# Refining a nanobody against a DUF1949 protein, step by step

The target is a DUF1949 domain-containing protein from Acetobacteraceae, possibly a single domain of it.

Target sequence: GGLVRAYGGTAAECLRTAPSRPLVPMCGLTFHCGFSEHALMRARLLAMDATIEAETFGADGVDLRITLPQAREEEARARITDITRGQAVIRVVEDPDPETH

Starting nanobody: QVQLVESGGGLVQAGGSLRLSCAASGITFSRYDMAWYRQDPGKQRALVARITEFGTTQYDDSVKGRFTISRDNAKNTVHLQMNSLKPEDTAVYYCNAENIFLGENYWGQGTQVTVSS

Backbone model:
């Protein structure tokens, strides 16, 4: 069919190359946006150095899964909220890339 | 421990219906994409239907209009309503839970669906 899930970036093969602990604390955010918002959303998130880990295309929009430094979470939330005019429900990924417990 | 337990499989005549259920434990269910896969003898598992944490659904072309995936986050269950069943739908069906950020994939033990002509 025409419905596709796209996994992030050219670096996907290399994501687990190094020690498990990153230099900077990271966070993950997931949300849904409409097709009309998608291109601007990608551009704005990539401009702040967020990594788009996955895009799942449905009938009425796109689920996005992103990672970025934890220090930039509030900024990313504000941009997502602005672009979606307050409609997006943004969820934090509980343990996006922590060292194993 | 993570467990996915399928039920609802069985023998049914062509044109009939079955409802598969999968009960999940040991995960924060609402944060996983849930799916049903099938496996034919001698073949790799193939995606039948997926429902994401936001309720976005995807279906294999061969089942569109006949099968419906749904989830109940309050009960930690995912279901596959299978209508207008055909002999070609005969397979073992597996429940799958995926969390892309954690790189986690969990599988149930499978439930047999057999559709007689």
């Amino acid at each position: 069919g025409g419905l596709v899930r796209a996994y992030g970036g050219t670096a996907a093969e290399c994501l687990r190359t190094a020690p498990s602990r990153p230099l900077v604390p990271m966070c993950g955010l997931t949300f849904h946006c409409g097709f009309s918002e998608h291109a601007l959303m990608r551009a704005r998130l990539l401009a702040m150095d967020a990594t788009i880990e996955a895009e799942t295309f449905g009938a009425d929009g796109v689920d996005l899964r992103i990672t970025l430094p934890q220090a930039r979470e509030e900024e990313a939330r504000a941009r997502i909220t602005d672009i979606t005019r307050g409609q997006a429900v943004i969820r934090v990924v509980e343990d996006p890339d922590p060292e194993t417990h | 421990q993570v467990q996915l337990v399928e039920s609802g499989g069985g023998l049914v005549q062509a044109g009939g219906s079955l409802r598969l259920s999968c009960a999940a434990s040991g995960i924060t269910f609402s944060r996983y994409d849930m799916a049903w896969y099938r496996q034919d003898p001698g073949k790799q598992r193939a995606l039948v239907a997926r429902i994401t944490e936001f309720g976005t659904t995807q279906y294999d072309d061969s089942v569109k209009g006949r099968f419906t995936i749904s989830r109940d986050n309050a009960k930690n269950t995912v279901h596959l309503q299978m209508n207008s069943l055909k002999p070609e739908d005969t397979a073992v069906y597996y429940c799958n839970a995926e969390n892309i950020f954690l790189g986690e994939n969990y599988w149930g033990q499978g439930t047999q669906v057999t559709v007689s002509s």

The site is mostly a face of strands, where the target's basic R5, R65 and R91 lie among T30, F31, D63 and V93. All three of the nanobody's binding loops, CDR1 to CDR3, reach it.

Every structure and binding effect here is computed, not measured in a laboratory. Each step alters the template, the best design so far. Numbering runs sequentially along each chain, and residues are the nanobody's unless marked as the target's.

## Step 1: CDR1 and CDR2

D33Y + R50G + E53L + F54I is a poorer predicted binder, with no reliable pose. In the template, D33 forms salt bridges with target R5 and R65, and E53 with target R65 and R91. R50 lies against target R5, and F54 against target T30 and F31. Losing both acids is plausibly costly, though no change is isolated.

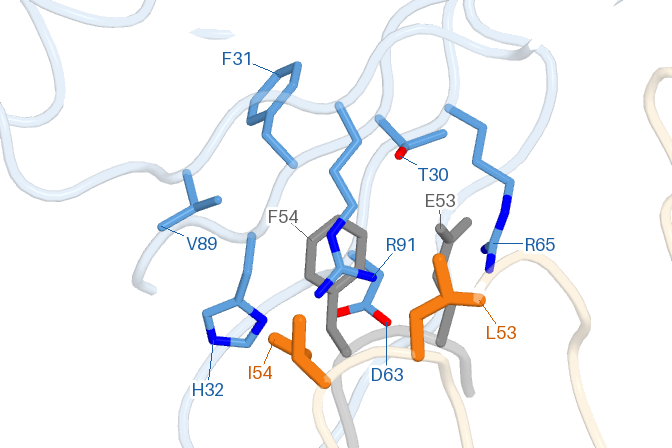
F54I and E53L overlaid on the earlier pose near target F31, R65 and R91, with old side chains gray, new ones orange and target residues blue. Throughout, dashed lines are the polar contacts of just the one model drawn; the text follows the consensus of the predictions, so the two can differ.

## Step 2: Position 31

R31Y scores below the template. In CDR1, R31 sits near the like charge of target R91 but hydrogen-bonds to the backbone of target V92. The variant's placement is uncertain; in this setting, losing that bond may outweigh any relief from repulsion.

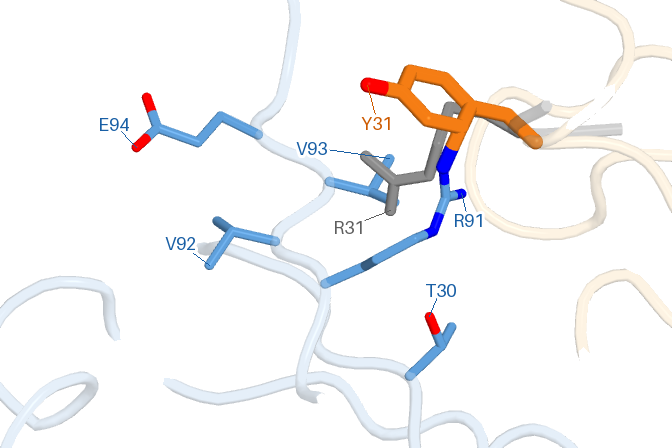
R31Y beside target R91 and V92.

## Step 3: Position 101

F101M is a far better predicted binder and becomes the template. In CDR3, methionine keeps the ring's contacts with target G28, T30, E53, R65 and V93, while giving up target I66 and T67. Elsewhere, F54 gains target H32, I100 target A54, and L102 target V93. A slimmer side chain may let the loops settle closer.

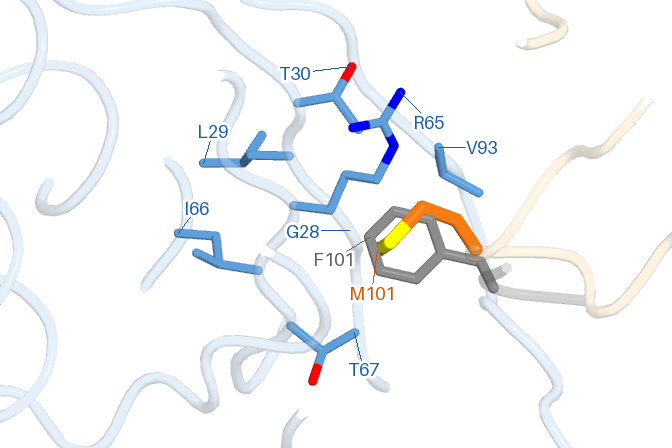
F101M among target G28, T30, R65 and V93.

## Step 4: Position 98

With E98Y, predicted binding is much weaker, and no dependable pose emerges. E98 in CDR3 forms a salt bridge with target R5, which a neutral, bulky tyrosine cannot reproduce.

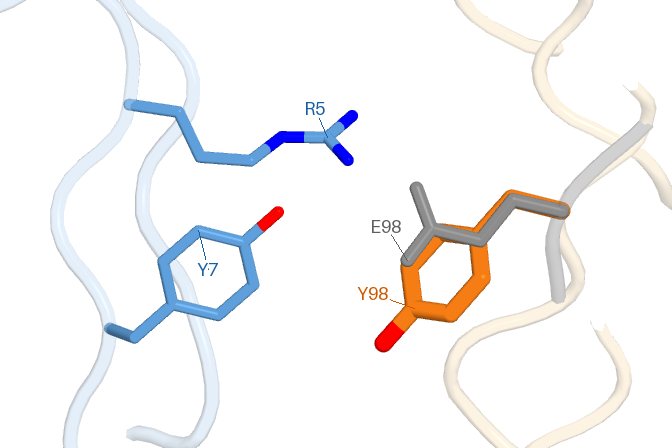
E98Y overlaid on the earlier pose, near target R5 and Y7.

## Step 5: Position 50

R50I scores far below the template and cannot be placed with confidence. R50 in CDR2 rests against target R5 despite their shared charge. Removing that repulsion sounds helpful, so the contacts do not readily explain the result.

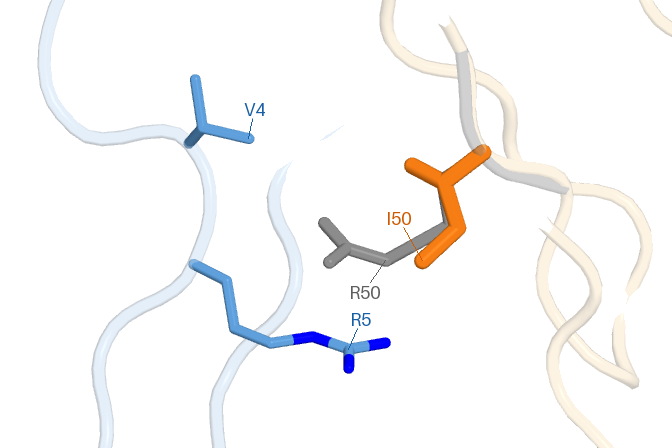
R50I overlaid on the earlier pose, near target V4 and R5.

## Step 6: Position 53

E53D is a much poorer predicted binder, with an unresolved pose. E53 in CDR2 bridges target R65 and R91. Aspartate keeps the charge but is one carbon shorter, suggesting that reach matters too.

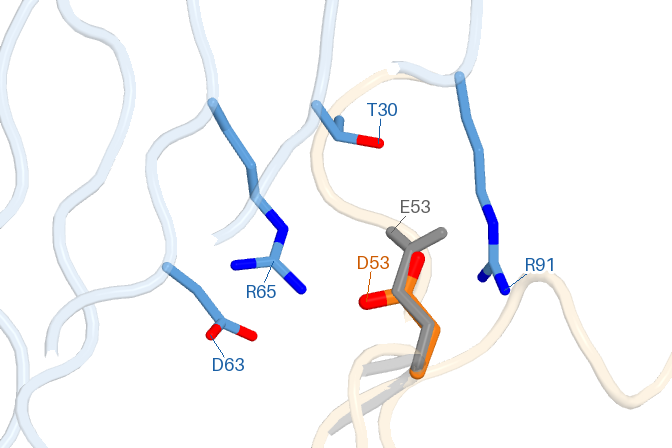
E53D overlaid on the earlier pose, near target R65 and R91.

## Step 7: Position 58

Predicted binding is far weaker with Q58S, and the pose is uncertain. Q58 in CDR2 hydrogen-bonds to the backbone of target V4 and F57 and leans on target T56. Serine is probably too short to span them.

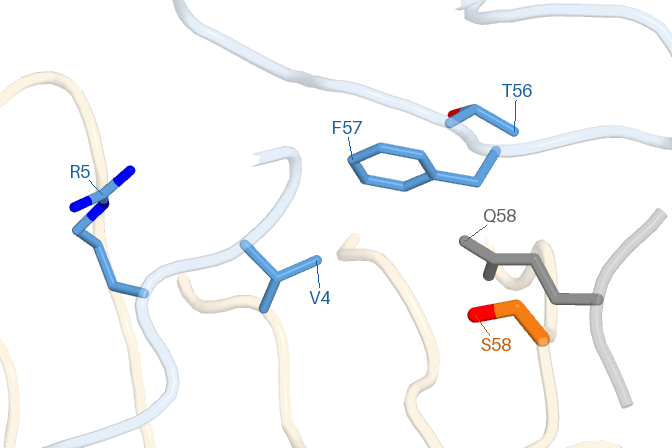
Q58S near target V4, T56 and F57.

## Step 8: Position 52

T52N scores far below the template, without a trustworthy pose. T52 in CDR2 nestles against target T56 and hydrogen-bonds to target D63. Asparagine is also polar, but may lack the compact shape that serves both roles.

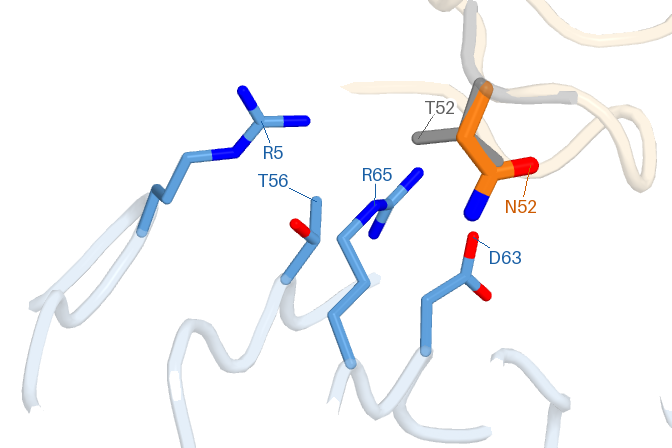
T52N overlaid on the earlier pose, near target T56 and D63.

## Step 9: All three loops

R31K + E53D + F54L + L102D is a far poorer predicted binder, and its pose is unsettled. It shortens the acid that bridges target R65 and R91, removes the ring beside target F31, and puts a charge where L102 meets target V93. R31's bond to target V92 is also at risk. E53D, already costly alone, could suffice to explain this.

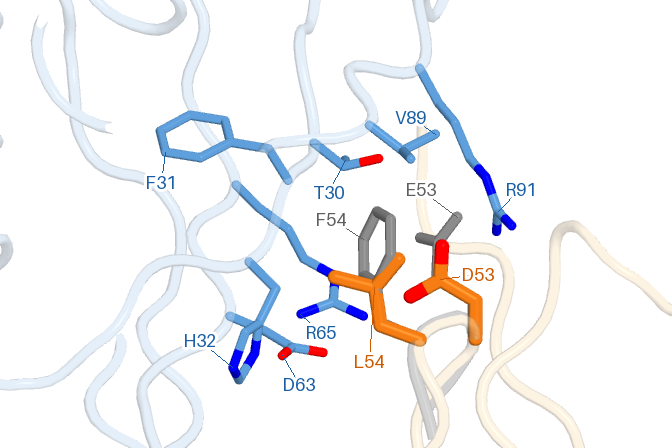
F54L and E53D overlaid on the earlier pose, near target F31, R65 and R91.

## Step 10: Positions 59 and 101

Y59R + M101L scores above the template and replaces it. L101 keeps methionine's contacts and adds a hydrogen bond between its backbone and that of target D97, although D33 and R50 lose touch with target R5. Neither residue at CDR2 position 59 engages the target consistently. Leucine seems the likelier contributor, but the changes are not tested separately.

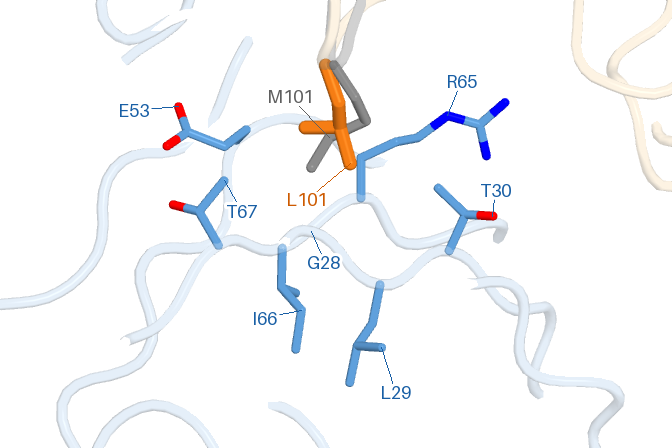
M101L among target G28, T30, E53 and R65.

## Step 11: Positions 99 and 102

N99Y + L102R makes predicted binding much weaker. N99 has no lasting partner, whereas Y99 hydrogen-bonds to target D63. Position 102 leaves target V93 for target H32 and a salt bridge with target D60. These gains come with a shifted pose, in which I100 loses target A54 and L101 loses target G28 and D97, probably a bad trade.

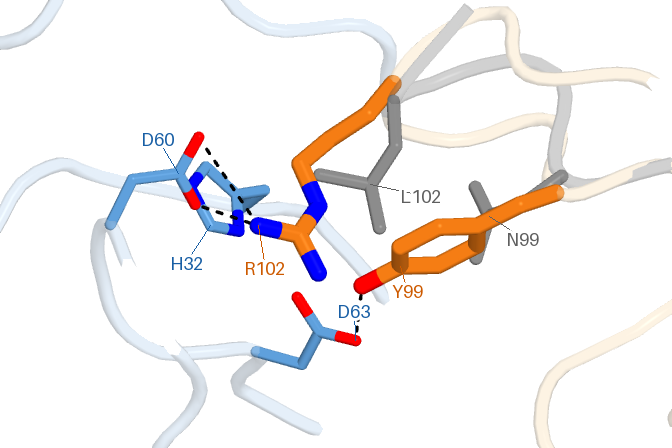
L102R and N99Y near target H32, D60 and D63, with the old binder overlaid on the new pose.

## Step 12: Positions 33, 53, 54 and 101

D33T + E53K + F54Y + L101F scores far below the template, with no credible pose. Both acids facing target R65 disappear, one replaced by a positive charge that should repel it. F54 gains a hydroxyl near target F31, and the bulky ring returns to 101. Their separate effects are unknown.

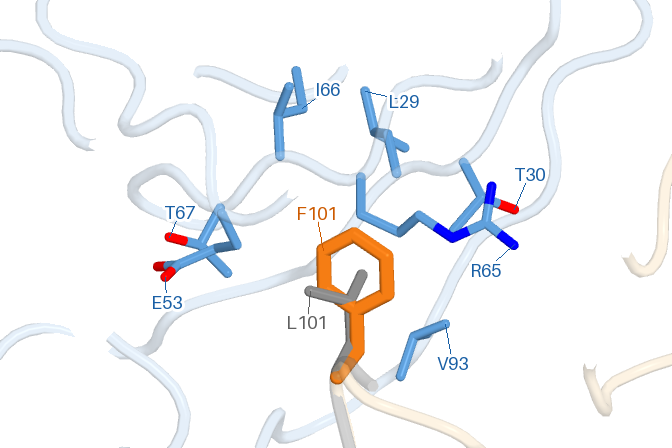
L101F overlaid on the earlier pose, near target T30, R65 and V93.

## Step 13: Positions 31, 50, 53 and 54

R31L + R50W + E53A + F54I is a much poorer predicted binder whose placement is unclear. Alanine cannot form E53's salt bridges or its hydrogen bond to target T30, and leucine cannot replace R31's bond to target V92. Isoleucine lacks F54's broad face, while tryptophan adds bulk at a position currently without a stable partner. Any of these could contribute.

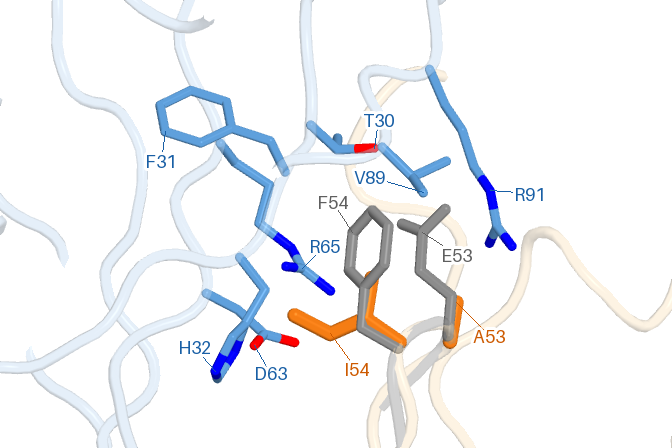
F54I and E53A overlaid on the earlier pose, near target T30, R65 and R91.

## Step 14: CDR2 and CDR3

For T52I + F54D + T56N + G103S, predicted binding is far weaker and the pose doubtful. Both threonines hydrogen-bond to target D63, and F54 lies against it, whereas G103 only grazes the target. Removing those hydroxyls while placing an acid beside target D63 is a likely combined cause.

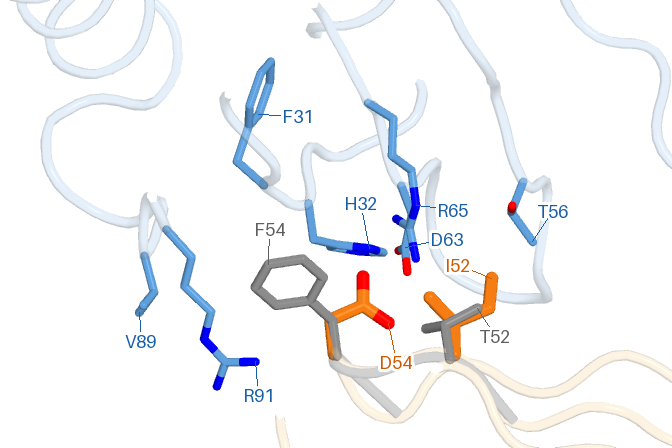
F54D and T52I overlaid on the earlier pose, near target H32, T56 and D63.

## Step 15: Position 99

N99Y alone scores far below the template. Unlike asparagine, the tyrosine engages target E94 and P96, but the pose shifts. T28 and R31 find partners in that target loop, while E53 loses its backbone bond with target R91, I100 loses target A54, and L101 loses target G28. Here the ring appears to displace the established interface.

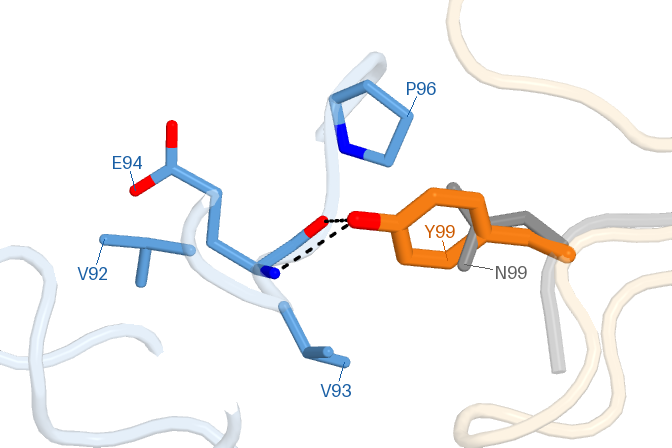
N99Y near target E94 and P96, with the old binder overlaid on the new pose.

## Step 16: Positions 102 and 103

L102R + G103A is a poorer predicted binder. R102 stays against target V93 and adds a hydrogen bond to the backbone of target E94, while A103 merely brushes target D97. L101 loses target T30, perhaps because replacing glycine restricts the loop, though neither change is isolated.

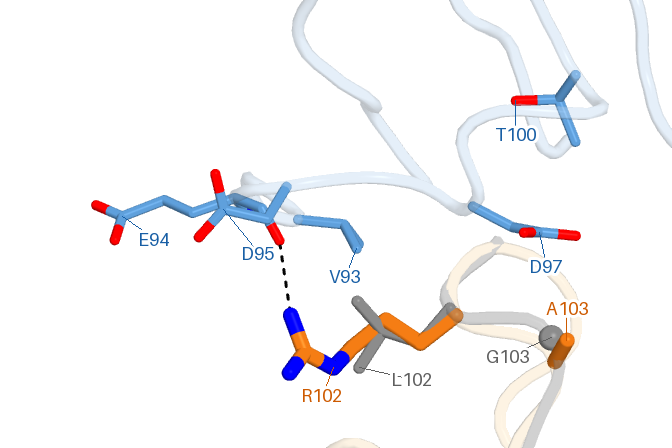
L102R and G103A near target V93, E94 and D97.

## Step 17: Positions 31, 57, 99 and 102

With R31Y + T57I + N99Y + L102R, predicted binding is stronger, and the design becomes the template. Y31 rests against target R91 without arginine's repulsion, giving up the bond to target V92. The previously unengaged position 99 now hydrogen-bonds to target R91 and meets target V93. R102 keeps target V93 and bonds to the backbone of target E94. Position 57 still only skims target G58, and S30, E53 and F54 each lose a contact with target R91.

Three of these changes appeared in poorer designs, so context matters. Replacing R31 may let Y99 approach target R91, but a role for T57I cannot be excluded.

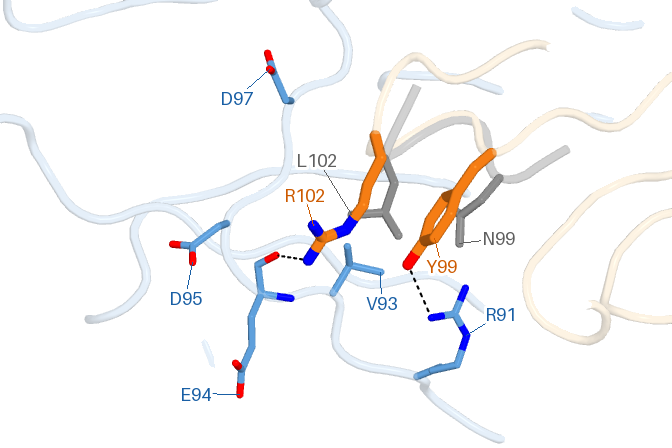
L102R and N99Y near target R91, V93 and E94.

## The resulting design

The best design overall carries R31Y + T57I + Y59R + N99Y + F101L + L102R. It is a far better predicted binder than the start, with a confidently modelled interface.

Final nanobody: QVQLVESGGGLVQAGGSLRLSCAASGITFSYYDMAWYRQDPGKQRALVARITEFGTIQRDDSVKGRFTISRDNAKNTVHLQMNSLKPEDTAVYYCNAEYILRGENYWGQGTQVTVSS

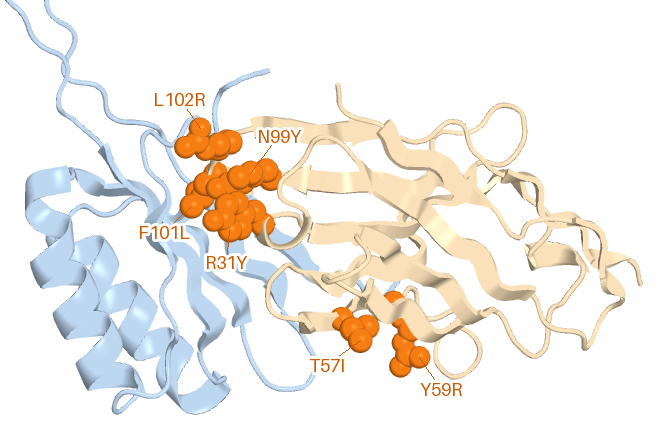
The whole final complex, with the target pale blue, the nanobody pale orange and side chains that differ from the start as orange spheres.

## What the target wants

The predictions favor acids facing the target's arginines: D33 for target R5 and R65, E98 for target R5, and a full-length glutamate at 53 for target R65 and R91. In CDR2, they favor threonine at 52 and glutamine at 58 for hydrogen bonding, and arginine at 50 for unclear reasons. F54 and T56 also carry contacts, but were only changed in groups.

In CDR3, they favor methionine or leucine over phenylalanine at 101, flanked by I100 against target A54 and a long side chain at 102 against target V93. Tyrosines at 31 and 99 suit target R91 only in the final combination.

The models argue against removing or shortening the acids, disturbing the hydroxyls around target D63, and gaining contacts at the price of shifting the whole pose.